# Redesigning a minibinder for a WxcM-like protein

The target is the WxcM-like domain-containing protein from Segatella copri.

Target sequence: MKQEIANIIQLPKIFDPRGNLTVAEEQKNIPFHIKHVEWRYGMPAGTSLDPDIHHPKQVFIALSGSFTIEIKDGESTGSFFLNHPYQGLYLAENVEFKVRNCSSGAVILQLS

Starting minibinder: QHYPRQSVDLRGADNPMLWMMQFPDGSLEIDILLFAPDADPDDPRARAESADVLAEIRLTLRPDGTIRTTVEERPLQ

Predicted structure:
Amino acid sequence: MKQEIANIIQLPKIFDPRGNLTVAEEQKNIPFHIKHVEWRYGMPAGTSLDPDIHHPKQVFIALSGSFTIEIKDGESTGSFFLNHPYQGLYLAENVEFKVRNCSSGAVILQLS
Amino acid sequence: QHYPRQSVDLRGADNPMLWMMQFPDGSLEIDILLFAPDADPDDPRARAESADVLAEIRLTLRPDGTIRTTVEERPLQ
């Protein structure tokens, strides 16, 4: 799978006495200007969502729980497992993807 | 898709930062901070606590699955 269309972004994990801090900043660790933040929740365990083929650049983060992003690049496929808020998956514009296999209580964050 | 979905548009915002805190009880706090120009870029905590924050959108995800959203704006003086 070519990294220019999809790749994992490591976000800073900073210890704080209250818990663990993670910071996402446009043009530092998020490779675009962030204009939209969306989150989804309430999916039953094992849920898959419909494919998306027309979208801007985006980053996926598992705020809670886990899920898999399957991507399609021509006849090739790739799959990325997300289960920590300090790891994001970058997708280039219009890369076909499908969210699969949400865990119980998964919360999906999308930056775009 | 019939599952709950919430979103925030940041159109017109300058240099937004997301500050995500994961607590030991499993809860998560997400702050979306909108900065005035020239905020110190080198320390995200100092920027989040500075007088240069123009607005904060806070999401609290509780371990029982509930989500709370608040918005605070700081008017120009």

Every structure and outcome here comes from computation, not from measurement.

## S7T, V8I and I32V

Binder Ser7, Val8 and Ile32 rest against target Glu38, Trp39 and Val37, respectively. Does S7T/V8I/I32V compromise binding?

Result: No, predicted binding is intact, but the starting design stays.

Binder Ile8 keeps a backbone hydrogen bond to target Val37, while packing fades at all three positions. Backbone pairing may matter more here than side chains.

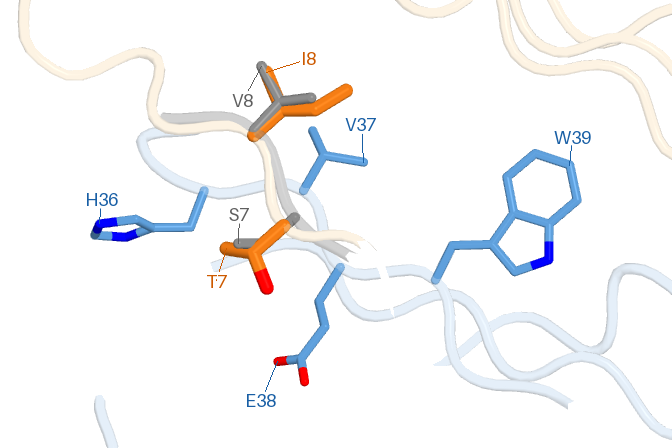
V8I and S7T near target Val37, Glu38 and Trp39, with old side chains gray, new ones orange and target residues blue. These views use one predicted model apiece and draw its polar contacts as dashes; only those that persist from model to model count as bonds in the text.

## P16L and L18G

Binder Pro16 touches target Glu26, while binder Leu18 pairs backbones with target Ala24 and meets Leu111. Is P16L/L18G predicted to be the better binder?

Result: No, it is predicted worse and is dropped.

The mutant has no reliable modelled placement. Glycine may remove hydrophobic packing and loosen the strand, though neither replacement is tested alone.

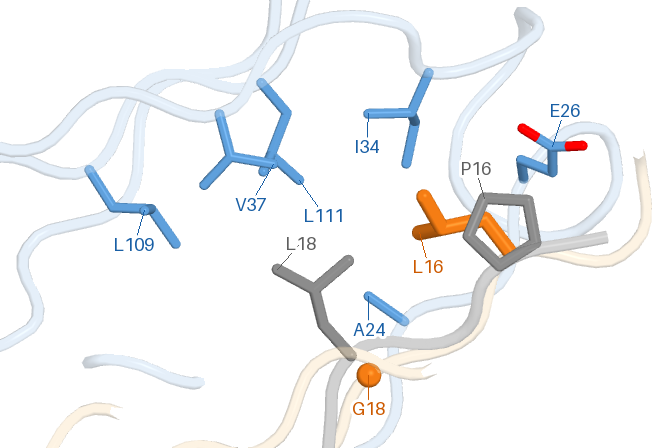
L18G and P16L near target Ala24, Glu26 and Leu111.

## M20P and R47E

Binder Met20 pairs backbones with target Thr22, and binder Arg47 forms a salt bridge with target Glu25. Does M20P/R47E strengthen, weaken or preserve binding?

Result: It weakens it, by this prediction, and is set aside.

The new contacts are uncertain. Proline cannot donate a backbone hydrogen bond, and glutamate could repel target Glu25, so either might hurt.

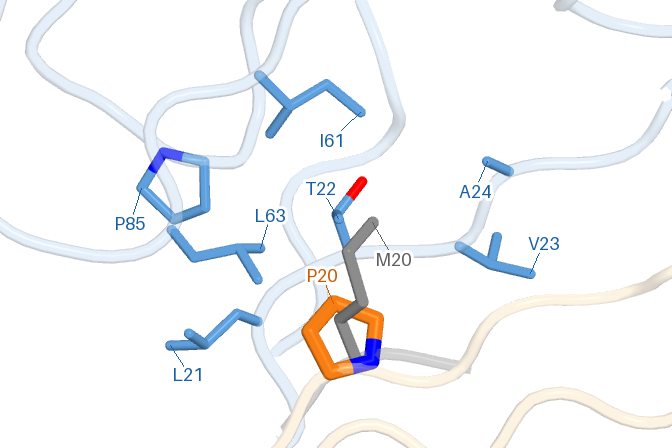
M20P near target Leu21, Thr22 and Val23.

## Q1L and F23W

Binder Gln1 touches target Leu49 and Asp50, and binder Phe23 lies against target Arg18. Does Q1L/F23W gain or lose affinity against the best design so far?

Result: Neither; predicted affinity is conserved, and nothing carries forward.

Binder Leu1 makes no lasting contact, suggesting the terminus contributes little. Binder Trp23 still offers target Arg18 an aromatic face.

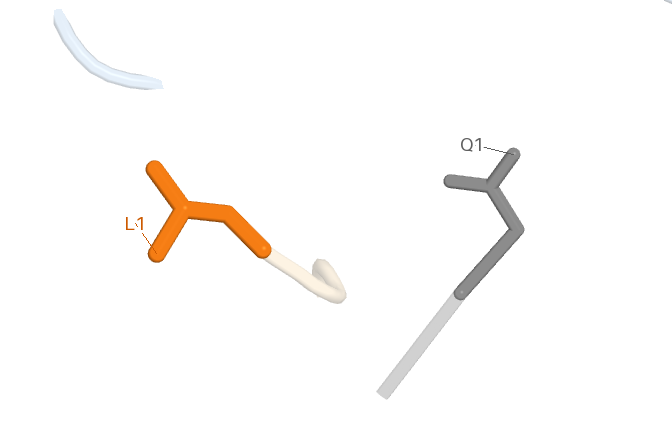
Q1L, with the old binder overlaid on the new pose and no target residue close enough to draw.

## Y3M, Q6F and P16S

Binder Tyr3 touches target Met43, Pro44, Thr47 and Leu49. Binder Gln6 hydrogen-bonds to target Trp39 and Tyr41, and binder Pro16 meets target Glu26. Does Y3M/Q6F/P16S compromise binding?

Result: No, computed binding holds level, and the starting design remains.

Binder Met3 loses target Pro44, and binder Phe6 gives up side-chain hydrogen bonds. New bonds from binder Ser16 to target Glu26 may compensate.

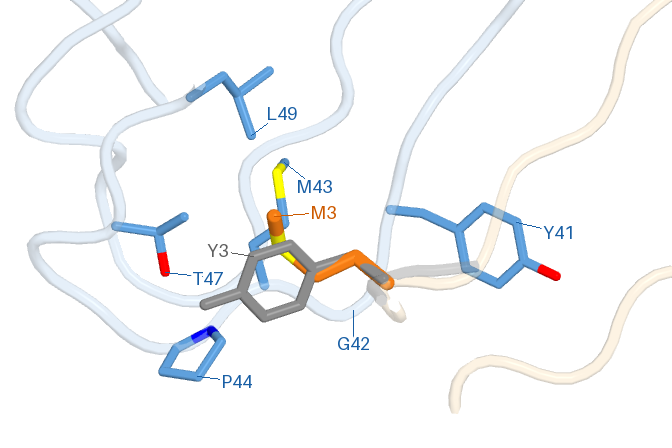
Y3M near target Met43, Pro44, Thr47 and Leu49.

## L18K, R47G and L59M

Binder Leu18, Arg47 and Leu59 contact target Leu111, Glu25 and Trp39, respectively. Is L18K/R47G/L59M predicted to bind better?

Result: No, it is predicted worse and is discarded.

No dependable bound arrangement emerges. Putting lysine's charge in a hydrophobic site and removing a salt bridge are both plausible causes.

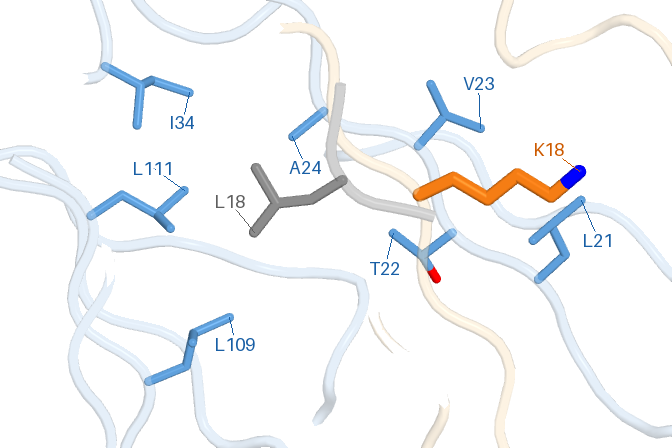
L18K near target Ala24, Leu109 and Leu111.

## Q1E and M17L

Binder Gln1 meets target Leu49 and Asp50, while binder Met17 lies across target Val23 and Glu25. Does Q1E/M17L strengthen, weaken or preserve binding?

Result: It preserves predicted binding, so the starting design stands.

Binder Glu1 disengages. Binder Leu17 keeps both neighbors, apparently an adequate hydrophobic substitute.

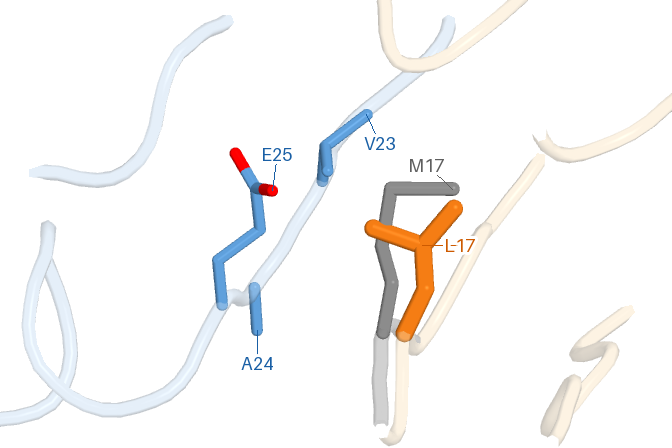
M17L near target Val23, Ala24 and Glu25.

## R5D, V8L and P41D

Binder Arg5 forms a salt bridge with target Glu38 but sits near the target's positive Arg40. Binder Val8 touches target Trp39, and binder Pro41 has no consistent partner. Does R5D/V8L/P41D gain or lose affinity?

Result: Neither; modelled affinity is conserved, and the mutant is not kept.

Binder Asp5 sheds both the bridge and the repulsion, perhaps an even trade. Binder Leu8 still reaches target Trp39, and binder Asp41 stays unengaged.

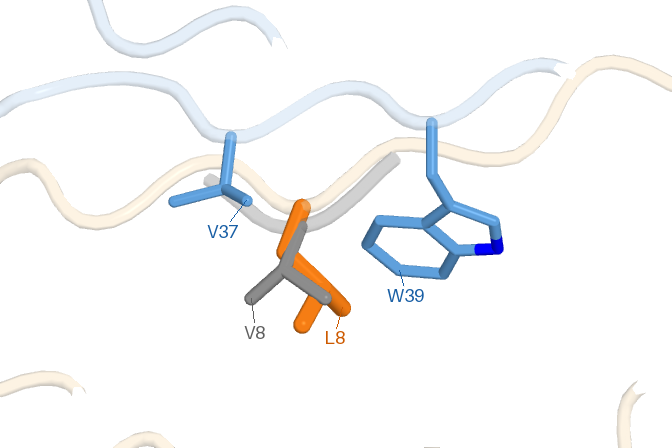
V8L near target Val37 and Trp39.

## Q6G and M21W

Binder Gln6 hydrogen-bonds to target Trp39 and Tyr41, and binder Met21 touches target Asp16, Gly19, Asn20 and Leu21. Does Q6G/M21W compromise binding?

Result: It doesn't; it strengthens predicted binding and becomes the best design so far.

Binder Trp21 trades target Asn20 for Arg18, while binder Gly6 keeps only its backbone bond to target Trp39. Tryptophan's broad ring may cover the target loop better, but the replacements' effects cannot be separated.

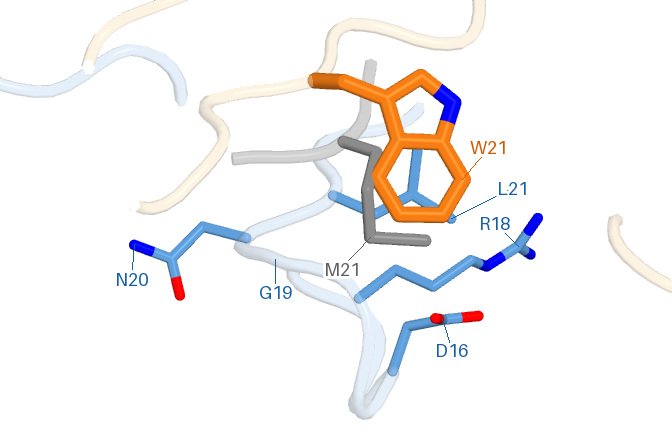
M21W near target Asp16, Arg18, Gly19 and Leu21.

## D14E and P16T

Binder Asp14 sits near the similarly negative target Glu26, which binder Pro16 touches. Is D14E/P16T predicted to beat the best design so far?

Result: No, it is predicted comparable and is not adopted.

Binder Thr16 adds hydrogen bonds to target Glu26, which binder Glu14 only grazes. Losses elsewhere may offset the new bonds.

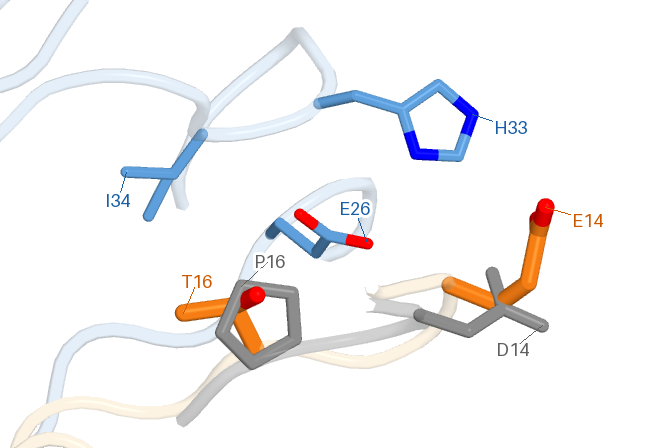
P16T and D14E near target Glu26, His33 and Ile34.

## N15G, M20L and T69I

Binder Asn15 skims target Glu26 and His33, and binder Thr69 hydrogen-bonds to target Tyr41. Binder Met20 nestles among target Thr22, Val23, Ala24, Ile61 and Leu109. Does N15G/M20L/T69I strengthen, weaken or preserve binding?

Result: It preserves it, as computed, and is not carried forward.

Binder Leu20 retains target Thr22, Ile61 and Leu109, which seems sufficient. Binder Gly15 gains a hydrogen bond to target Glu26, while binder Ile69 loses threonine's bond.

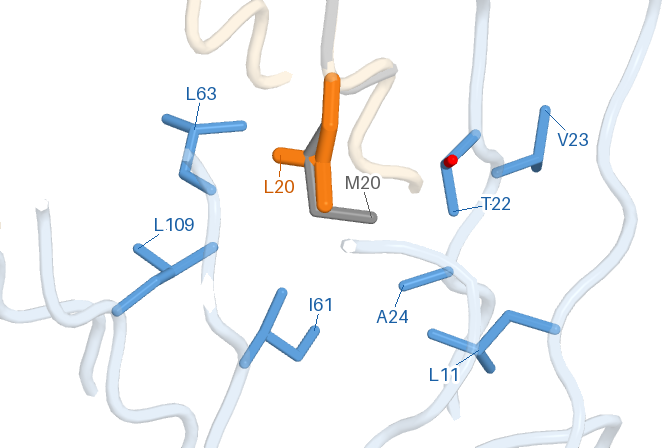
M20L near target Thr22, Ile61 and Leu109.

## Y3F, L10Q and F23D

Binder Tyr3 lies on the target loop around Pro44, while binder Leu10 and Phe23 lean on target Lys35 and Arg18, respectively. Does Y3F/L10Q/F23D gain or lose affinity?

Result: It loses a great deal of predicted affinity and is dropped.

Binder Phe3 keeps its contacts, but binder Gln10 retains only a backbone bond. Binder Asp23 leaves target Arg18 despite their opposite charges, and binder Leu18 unpairs from target Ala24. Lost nonpolar packing at binder positions 10 and 23 is a likely cause.

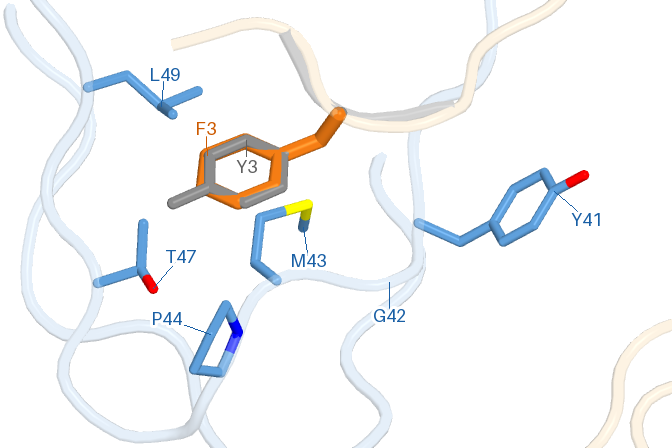
Y3F near target Met43, Pro44, Thr47 and Leu49.

## G6E, L10A and M20I

Binder Gly6, Leu10 and Met20 pair backbones with target Trp39, Lys35 and Thr22, respectively. Does G6E/L10A/M20I compromise binding?

Result: Yes, predicted binding is compromised, and the mutant is left behind.

Those pairings survive, and binder Glu6 adds bonds to target Trp39 and Tyr41. Binder Ile20, however, moves from target Ile61 and Leu109 to Leu63 and Pro85. Its branched shape may fit poorly, and alanine offers less surface than leucine.

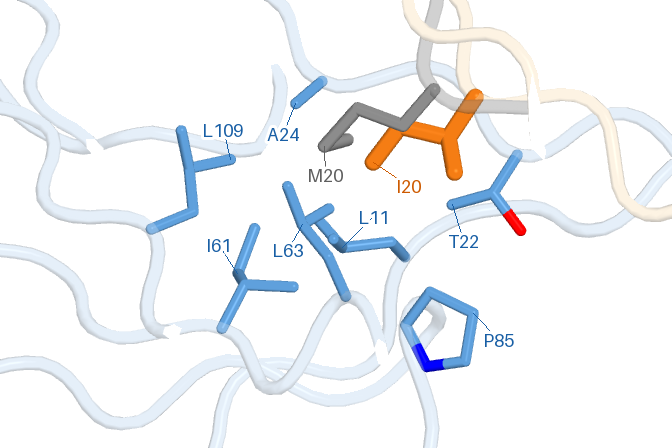
M20I near target Ile61, Leu63, Pro85 and Leu109.

## L10R, P24V and L28I

Binder Leu10 contacts target Lys35, binder Pro24 brushes target Arg18 and Gly19, and binder Leu28 touches target Leu63, Ser64 and Val107. Is L10R/P24V/L28I predicted to be the better binder?

Result: No, it is predicted worse and is not kept.

Binder Arg10 gains a salt bridge with target Glu26, and binder Val24 a backbone bond with target Arg18. Binder Ile28 keeps only target Ser64, so lost hydrophobic contact may outweigh these polar gains.

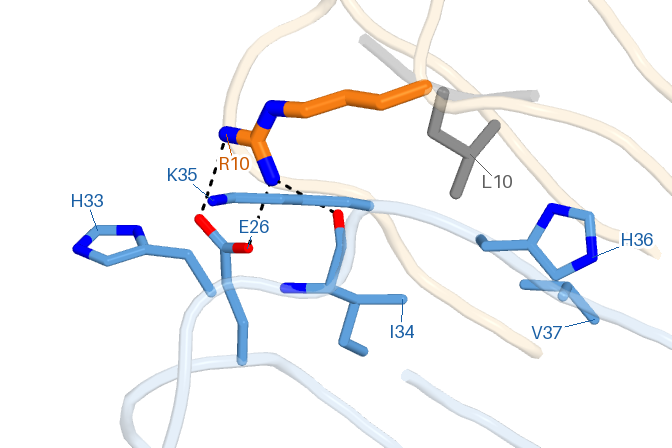
L10R near target Glu26, Ile34 and Lys35.

## P16T, R47K and L59I

Binder Pro16 touches target Glu26, binder Arg47 bridges to target Glu25, and binder Leu59 meets target Trp39. Does P16T/R47K/L59I strengthen, weaken or preserve binding?

Result: It strengthens it greatly, by this prediction, and becomes the best design so far.

Binder Lys47 and Ile59 keep those partners. Binder Thr16, with the amide hydrogen proline lacks, pairs backbones with target Glu26, and binder Asp40 gains a salt bridge with target Lys28. Yet P16T brings no gain alongside D14E, so it cannot take sole credit, and the contacts do not fully explain the jump.

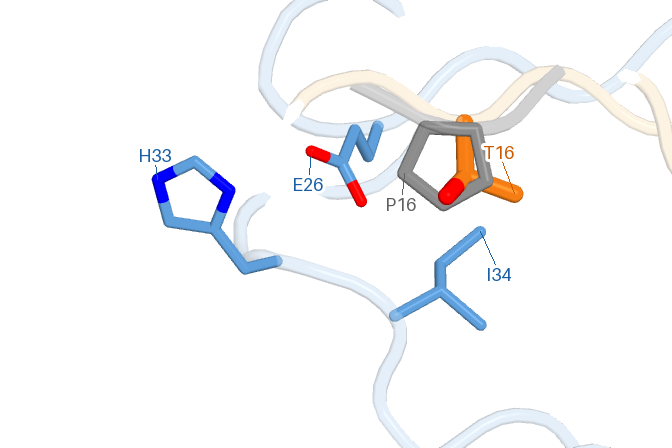
P16T near target Glu26, His33 and Ile34.

## M20L and I67S

Binder Met20 contacts target Thr22, Ile61 and Leu109, and binder Ile67 rests on target Tyr41. Does M20L/I67S gain or lose affinity?

Result: Neither; expected affinity is conserved, and the best design so far stays.

Binder Leu20 reproduces methionine's contacts. Binder Ser67 hardly reaches target Tyr41, suggesting that contact is dispensable.

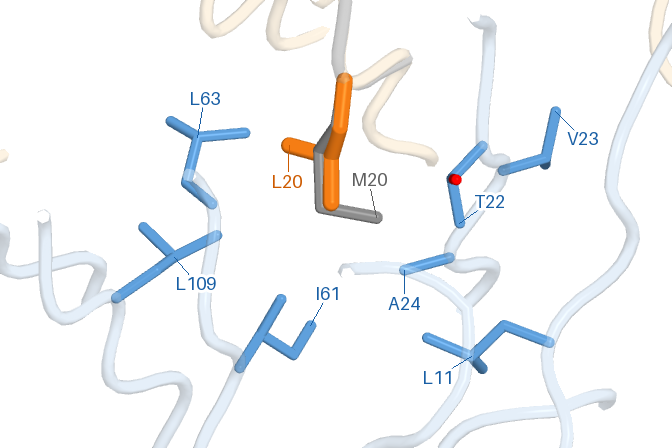
M20L beside target Thr22, Ile61 and Leu109.

## What this target wants

The overall best design carries Q6G, P16T, M21W, R47K and L59I. Its interface is confidently modelled, and it is predicted to bind far better than the start.

Final sequence: QHYPRGSVDLRGADNTMLWMWQFPDGSLEIDILLFAPDADPDDPRAKAESADVLAEIRITLRPDGTIRTTVEERPLQ

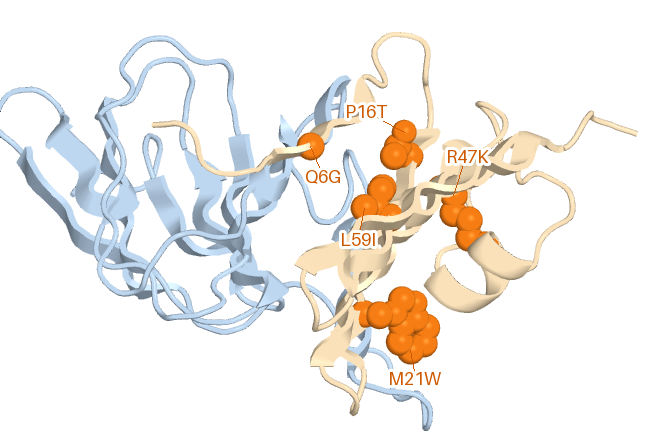
The final complex, with the target pale blue, the binder pale orange and changed side chains as orange spheres.

The predictions favor two binder stretches, roughly positions 4–10 and 16–22, that pair backbones with the target's strands. Within them, they favor leucine at 10 and 18, and methionine or leucine at 20 against target Ile61 and Leu109. Aromatic rings at binder positions 21 and 23 suit the loop around target Arg18, binder Leu28 suits target Leu63 and Val107, and a positive charge at binder position 47 complements target Glu25. Binder Gly6 and Trp21 are favored as one set, and Thr16, Lys47 and Ile59 as another.

Binder positions 1, 3, 8 and 67 appear tolerant. Although every replacement is judged in combination, the predictions argue against glycine or lysine at 18, proline or isoleucine at 20, aspartate at 23, and giving up the binder's Leu10, Leu28 or positive charge at 47.